An arginine on a helix of the target, an antibiotic biosynthesis monooxygenase from Paracoccus, sits among three aromatic side chains of the starting nanobody. Beside that helix, the nanobody's CDR3 loop pairs with a target strand. All structures and binding effects here are model predictions, and experiments could disagree.

Target: MLPSFMLQGIPVSRDTGMPITVFRSRVHEETRQAYVETGKKMAEIGSRMPGFVLIKTFRADDGEQVTIVEFTSDEHQQAWANHPEHLEARKHGRETWFDEYDISVCEVIRRDKKP

Starting nanobody: QVQLQESGGGLVQPGGSLRLSCAASGRTINYFYEGWFRQAPGKGREFVASIKKSDGSTDYTDSVKGRFTISRDNAKNTMYLQMNNLKPEDTATYYCARIEVRDGDDGFIFRPHWGQGTQVTVSS

Modelled complex:
Amino acid sequence: MLPSFMLQGIPVSRDTGMPITVFRSRVHEETRQAYVETGKKMAEIGSRMPGFVLIKTFRADDGEQVTIVEFTSDEHQQAWANHPEHLEARKHGRETWFDEYDISVCEVIRRDKKP
Amino acid sequence: QVQLQESGGGLVQPGGSLRLSCAASGRTINYFYEGWFRQAPGKGREFVASIKKSDGSTDYTDSVKGRFTISRDNAKNTMYLQMNNLKPEDTATYYCARIEVRDGDDGFIFRPHWGQGTQVTVSS
Repeated sequence: MLPSFMLQGIPVSRDTGMPITVFRSRVHEETRQAYVETGKKMAEIGSRMPGFVLIKTFRADDGEQVTIVEFTSDEHQQAWANHPEHLEARKHGRETWFDEYDISVCEVIRRDKKP
Repeated sequence: QVQLQESGGGLVQPGGSLRLSCAASGRTINYFYEGWFRQAPGKGREFVASIKKSDGSTDYTDSVKGRFTISRDNAKNTMYLQMNNLKPEDTATYYCARIEVRDGDDGFIFRPHWGQGTQVTVSS
């Protein structure tokens, strides 16, 4: 697993310091379907962008939506955050879908994973 | 797990052609699209081309339009990238990918699965 070129190319890339976006929201129920459909469209766009790792969304029993977005670097996360279609979707959401929302762009301080 | 294996890379002169193959095996996953990405030294991995599972529609990054063609052979579970009129700036490691999708009442996920890569070098 640890040939010198793997170490040179990959291990300097760090799980710590990776940006993770946590988007918490409550969506007005009558607009939920439109929100979900737009979210999938944004996920498709994001999946083509450099550094894309994952987008996952889920809904809690109390109705809160949470979306986790992972990119390999801050530069790549910012490119996605500033993508014109994403900016337009966020504007529309602020005006229409969300009763409330909270977006945090976080840096991983420590990570423990089961592979 | 799904396994993706690229083949068909190599050294070619400018103006030449190569055809890359991506054979999929192992666990069947539900995916949104499959496609090709490339990574040049010192650069991030960038999108090249995609083909959607649902309707076979294709998309290409601007720098390869008219020169590259993505296609799929469902019987062989294999995706191809025909690369014509190759240029030095096409030099990169090429990766095939499937973008796994799960979609349910409680949310969705988009997660890439990558091959190991095949080297394409365009040099005189």

Numbering runs sequentially along each chain, without an antibody scheme, making that arginine target R48. Mutations are always in the nanobody, and each step modifies the running best.

## Step 1

F32 in CDR1 touches target E44, S50 in CDR2 hydrogen-bonds to target R48, and I109 in CDR3 rests against target L54 and K56. What does F32H/S50W/I109Y do?

Result: The variant is a far poorer predicted binder. W50 reaches target E44 and R48, binder K52 loses its salt bridge to E44, and Y109 loses target L54. Crowding is plausible, but no single mutation can be blamed.

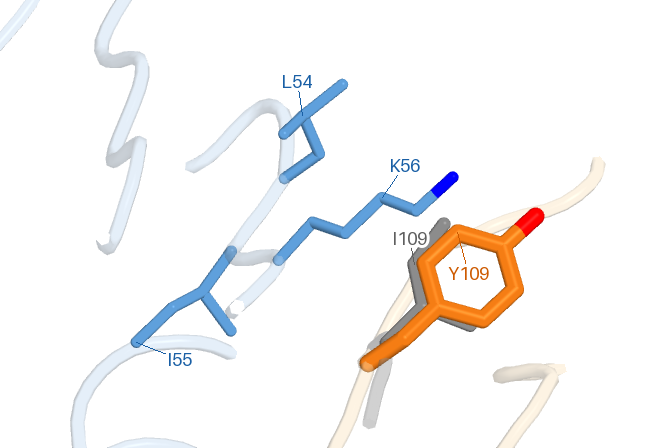
I109Y near target L54, I55 and K56, with the old side chain gray, the new orange and the target blue. Here and below, any dashes link polar atoms that lie close in one sampled model; some don't hold up in repeat predictions, and the text doesn't count them.

## Step 2

Y33 hydrogen-bonds to target S47 and lies against R48. F110 touches target A43 and E44 and bonds backbone to backbone with I55. How does Y33W/F110I fare?

Result: It is much less likely to bind, by the model. The pose shifts, and although W33 keeps its hydrogen bond, I110 retains only target A43. Weaker strand pairing may contribute.

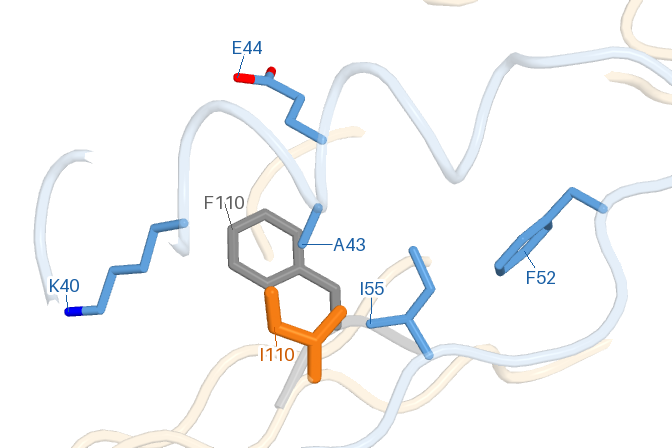
F110I near target A43, E44 and I55.

## Step 3

Y33S shrinks the partner of target S47 and R48, while D106F changes a residue bonded to target R59 through its backbone. What follows from Y33S/D106F?

Result: Predicted binding is poorer. F106 preserves the backbone bond, but S33 makes no lasting contact, probably because it is too short.

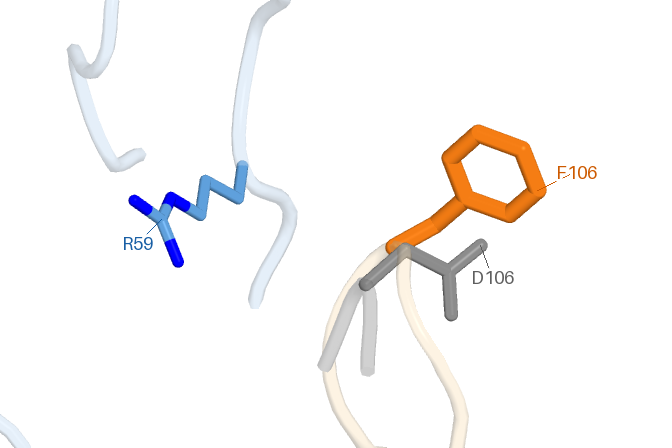
D106F beside target R59.

## Step 4

What if Y33D places a negative charge where the ring meets target S47 and R48?

Result: By the model, binding becomes less likely. D33 forms a salt bridge with target R48 but gives up S47. Charge pairing apparently cannot replace the ring and its hydrogen bond.

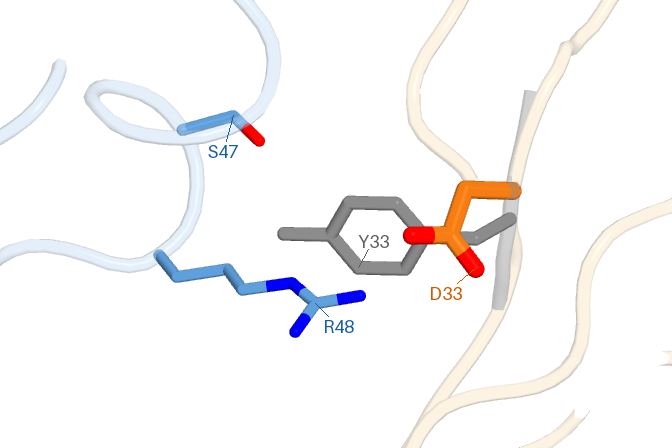
Y33D beside target S47 and R48.

## Step 5

G107 in CDR3 only grazes target T57. What happens when G107Q gives it a side chain?

Result: This is a better predicted binder and becomes the running best. Q107 lies against target F58, while binder D106 trades its backbone bond with target R59 for a salt bridge and bonds to target Q65. Added contact and a less flexible loop may both help.

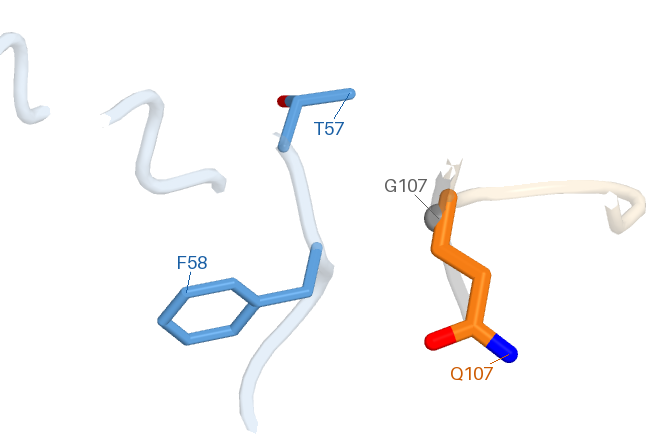
G107Q beside target T57 and F58.

## Step 6

R111 rests against target L54. How does the hydrophobic replacement R111L compare?

Result: The model makes it far less likely to bind. L111 still touches target L54, but binder I109 loses L54 and F108 loses target I55. Arginine may support the loop's shape, though these contacts hardly explain so large a drop.

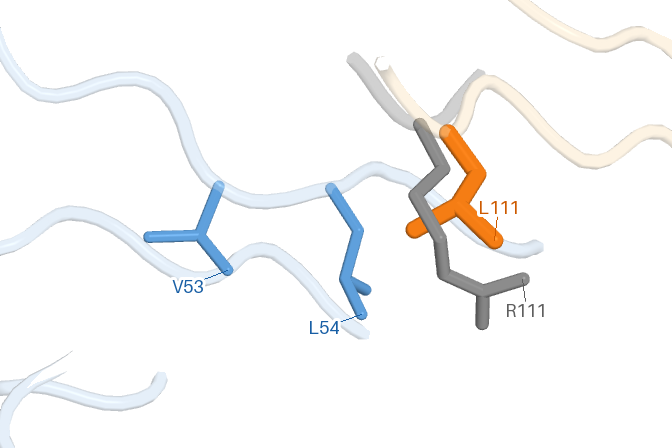
R111L near target V53 and L54.

## Step 7

F110 touches target A43 and pairs with the backbone of I55. What is the effect of F110P?

Result: Predicted binding is far poorer, and the model cannot place the nanobody reliably. Proline lacks an amide hydrogen and restricts the backbone, which probably disrupts strand pairing.

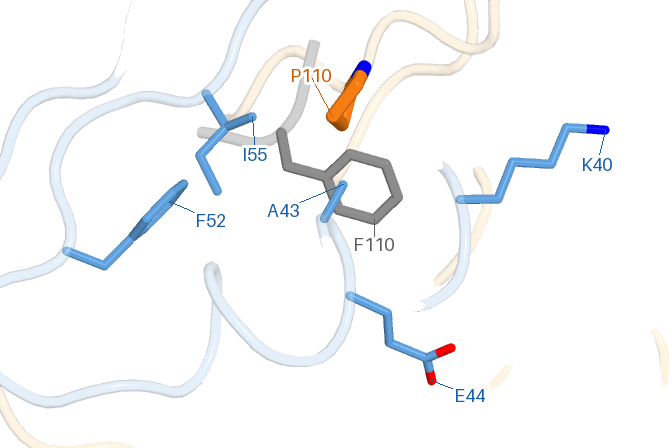
F110P near target A43 and I55.

## Step 8

F108 nestles among target V36, G39, K40, A43, I55 and T57, with a backbone bond to T57. What does the hydroxyl of F108Y change?

Result: The variant is about as likely to bind, by the model, and is not kept. Y108 hydrogen-bonds to the backbone of target G39 but loses V36, A43 and I55, so gain and loss may cancel.

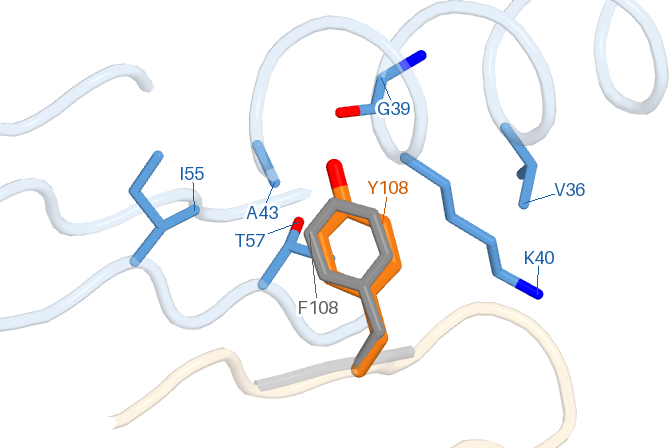
F108Y among target V36, G39, K40, A43, I55 and T57.

## Step 9

How does Y33W alone perform against tyrosine's partners, target S47 and R48?

Result: It makes a poorer predicted binder. W33 keeps both partners and the hydrogen bond, while binder F108 loses target I55. The contacts leave the cause unclear.

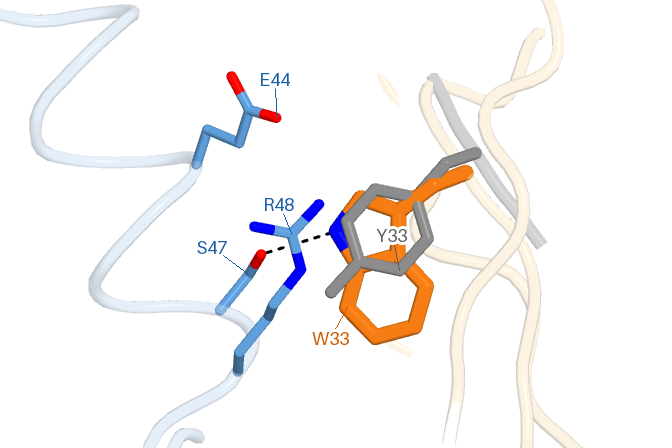
Y33W near target E44, S47 and R48.

## Step 10

S50 bonds to target R48, while F108 and F110 pair with target T57 and I55. What comes of S50N/F108P/F110Q?

Result: Binding is far less likely, by the model, and no dependable complex emerges. Proline in the paired strand and the loss of two hydrophobic rings are both suspects.

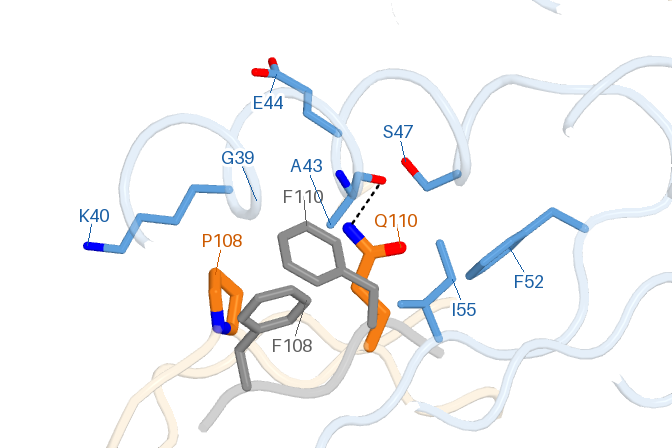
F110Q and F108P near target K40, A43 and I55.

## Step 11

Y33 and S50 both meet target R48, and D105 in CDR3 brushes target V36. Where does Y33L/S50D/D105S lead?

Result: The design is a poorer predicted binder. D50 forms a salt bridge with target R48, but L33 cannot bond to target S47. Binder F47 also loses R48, and binder K52 its salt bridge. These losses may outweigh the new pairing.

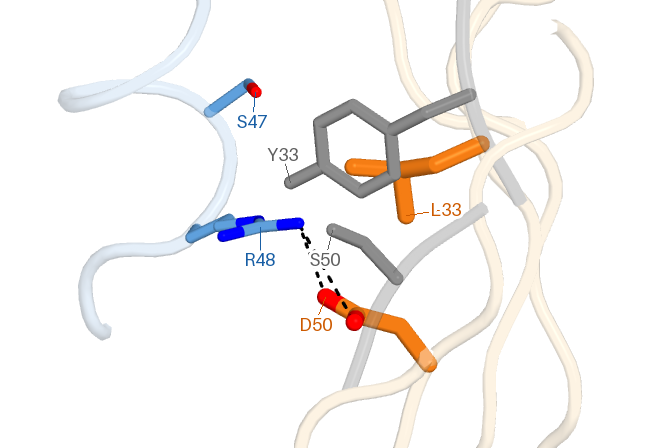
Y33L and S50D beside target S47 and R48.

## Step 12

Binder K52, in CDR2, forms a salt bridge with target E44. What happens with the uncharged K52Y?

Result: Predicted binding is essentially unchanged, and the running best stands. Y52 lies against target E44 and hydrogen-bonds to both E44 and R48, which seems to compensate.

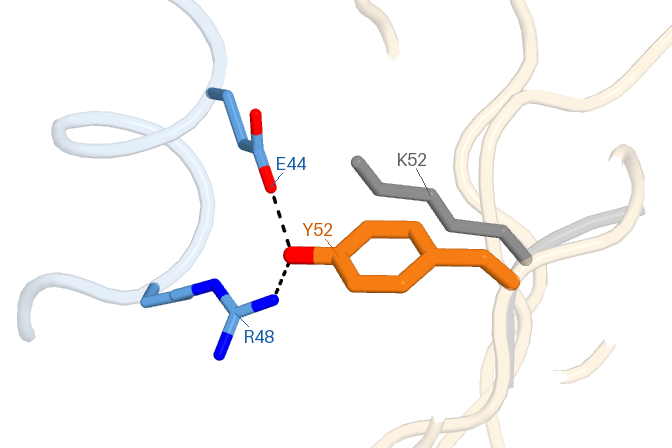
K52Y beside target E44 and R48.

## Step 13

In CDR3, I99 skims target S47, D103 forms a salt bridge with target K40, and F110 meets target A43 and I55. How does I99S/D103E/F110V fare?

Result: A much poorer predicted binder results. S99 bonds to target S47 while binder Y33 loses that bond, and E103 keeps the salt bridge. V110 stays paired with target I55 but swaps A43 for F52, perhaps leaving space against the helix unfilled.

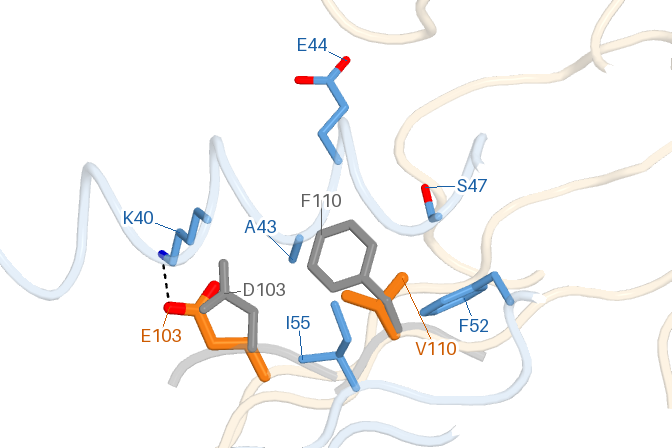
F110V and D103E near target K40, A43, F52 and I55.

## Step 14

F32 touches target E44, F108 sits between the target's helix and strand, and I109 covers target L54 and K56. What does F32E/F108K/I109V do?

Result: The model finds binding far less likely and gives no trustworthy placement. Repulsion could contribute, since E32 would face target E44 and K108 would approach target K40.

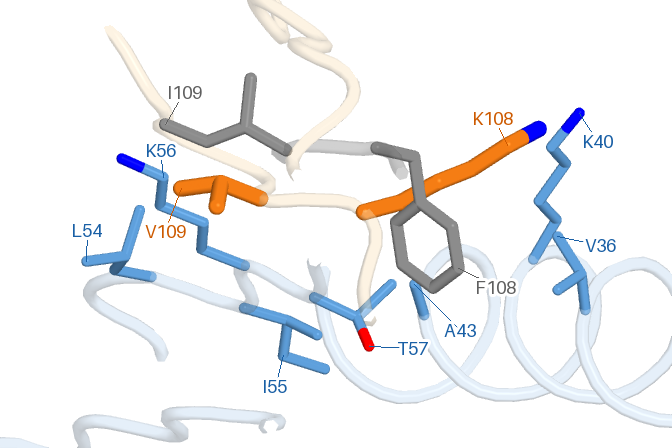
F108K and I109V, overlaid on the earlier pose, near target K40, L54 and K56.

## Step 15

Y33 and I99 flank target S47, and F108 spans target residues including K40, A43 and I55. What follows from Y33H/I99M/F108L?

Result: Predicted binding is much poorer. H33 keeps the bond to target S47 but loses R48, and M99 settles against S47. L108 retains just target K40 and the T57 backbone bond, suggesting that it fills too little space.

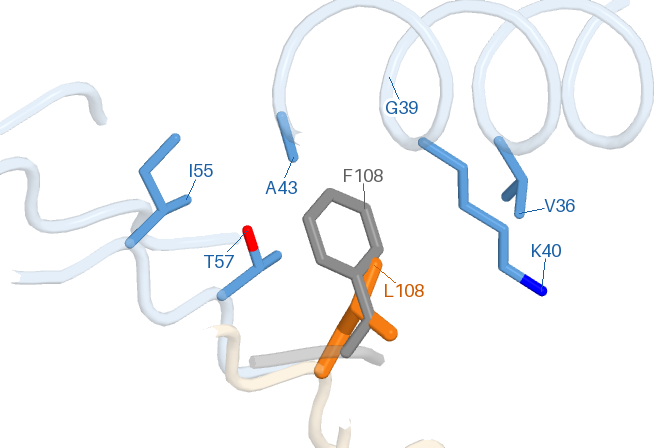
F108L among target K40, A43, I55 and T57.

## Step 16

F32 meets target E44, and I109 meets target L54 and K56. How do the two leucines of F32L/I109L compare?

Result: The variant is more likely to bind, by the model, and takes over as the running best. Both leucines keep their predecessors' partners, and binder F110 gains target K40. A subtly better fit is plausible, though neither mutation is tested alone.

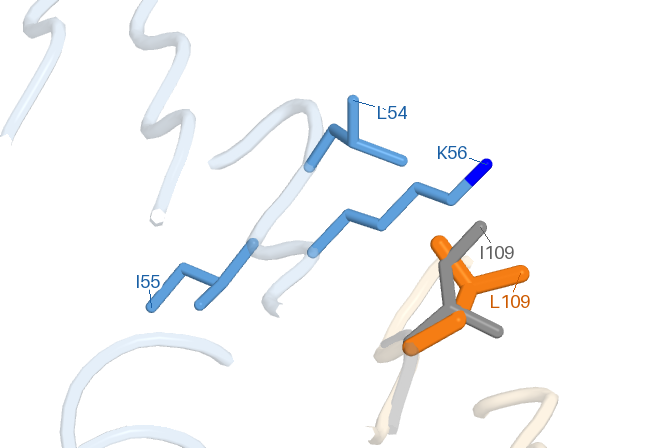
I109L beside target L54, I55 and K56.

## Step 17

L109 rests on target L54 and K56, and P112 in CDR3 on target F52 and V53. What is the effect of L109W/P112W?

Result: This is a far poorer predicted binder. W112 bonds to the backbone of target S47 but loses V53, W109 loses target L54, and Q107 leaves target F58. The large rings may push the loop out of place.

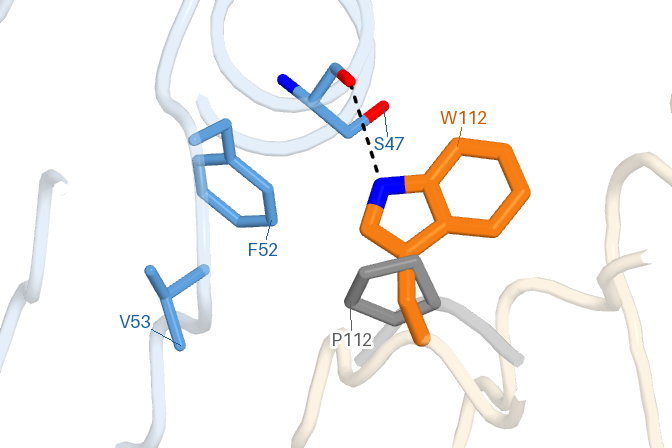
P112W near target S47, F52 and V53.

## Step 18

Q107 touches target F58, while F108 and F110 both lie against target K40 and A43. What does Q107S/F108Y/F110L bring?

Result: It is a better predicted binder and the new running best. S107 keeps target F58, Y108 keeps K40 and A43, and L110 nestles against target A43 and I55. Both strand-pairing bonds persist, and binder D106 regains its backbone bond with target R59. F108Y alone was neutral, so the gain may come from the other mutations or the combination.

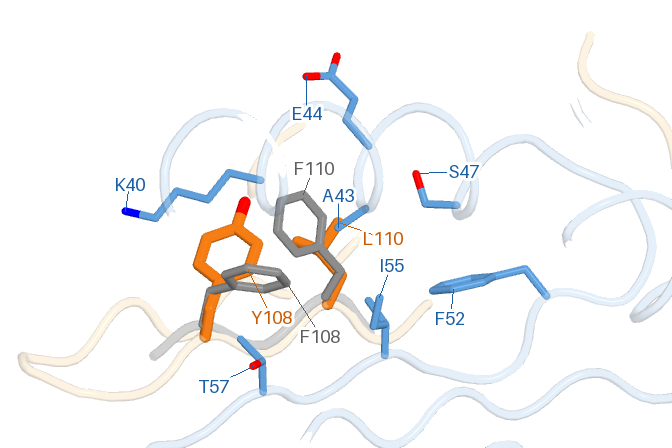
F108Y and F110L near target K40, A43, I55 and T57.

## Step 19

V101 in CDR3 has no consistent partner, S107 touches target F58, and L110 meets target A43 and I55. How does V101T/S107G/L110F fare?

Result: Binding is less likely, by the model. T101 remains unengaged and F110 touches more of the target, but G107 loses target F58. That loss may matter, consistent with step 5.

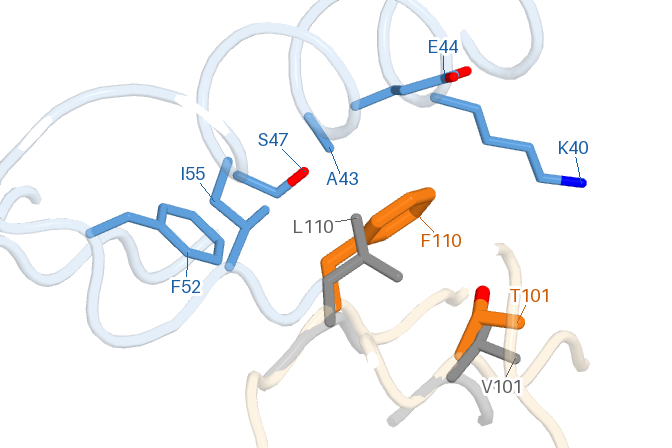
L110F and V101T, with target K40, A43, E44 and F52.

## The resulting design

The best design overall comes from step 18. It carries F32L/G107S/F108Y/I109L/F110L and is a far better predicted binder than the start, with a confidently modelled interface.

Final nanobody: QVQLQESGGGLVQPGGSLRLSCAASGRTINYLYEGWFRQAPGKGREFVASIKKSDGSTDYTDSVKGRFTISRDNAKNTMYLQMNNLKPEDTATYYCARIEVRDGDDSYLLRPHWGQGTQVTVSS

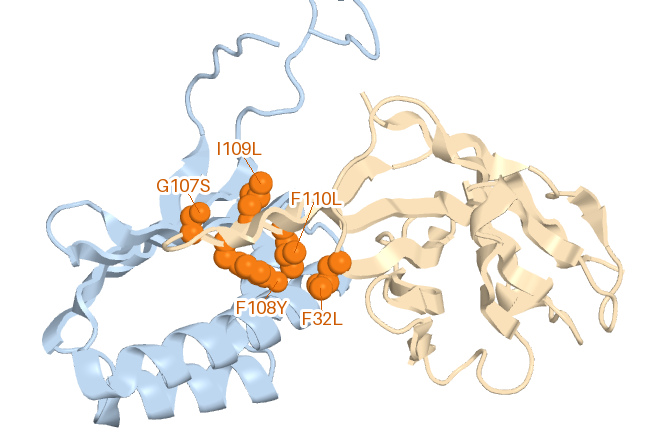
The final complex, with the target pale blue, the binder pale orange and changed side chains as orange spheres.

## What this target wants

The predictions favor a CDR3 whose residues 106, 108 and 110 pair with the backbone of target R59, T57 and I55. Along it, they prefer glutamine or serine at 107 against target F58, phenylalanine or tyrosine at 108, leucine at 109, and leucine or phenylalanine at 110, with R111 and P112 retained.

On the helix, the favored design keeps Y33 bonded to target S47, and binder F37, F47 and D59 around target R48. D103 pairs with target K40, while L32 and either lysine or tyrosine at binder position 52 meet target E44.

The predictions disfavor proline in the paired strand, leucine at 111, and aspartate or tryptophan at 33. Large rings at 109 and 112, lysine or leucine at 108, and valine or isoleucine at 110 also look unfavorable, though they appear only alongside other mutations. An added salt bridge or extra contacts do not guarantee a better predicted binder.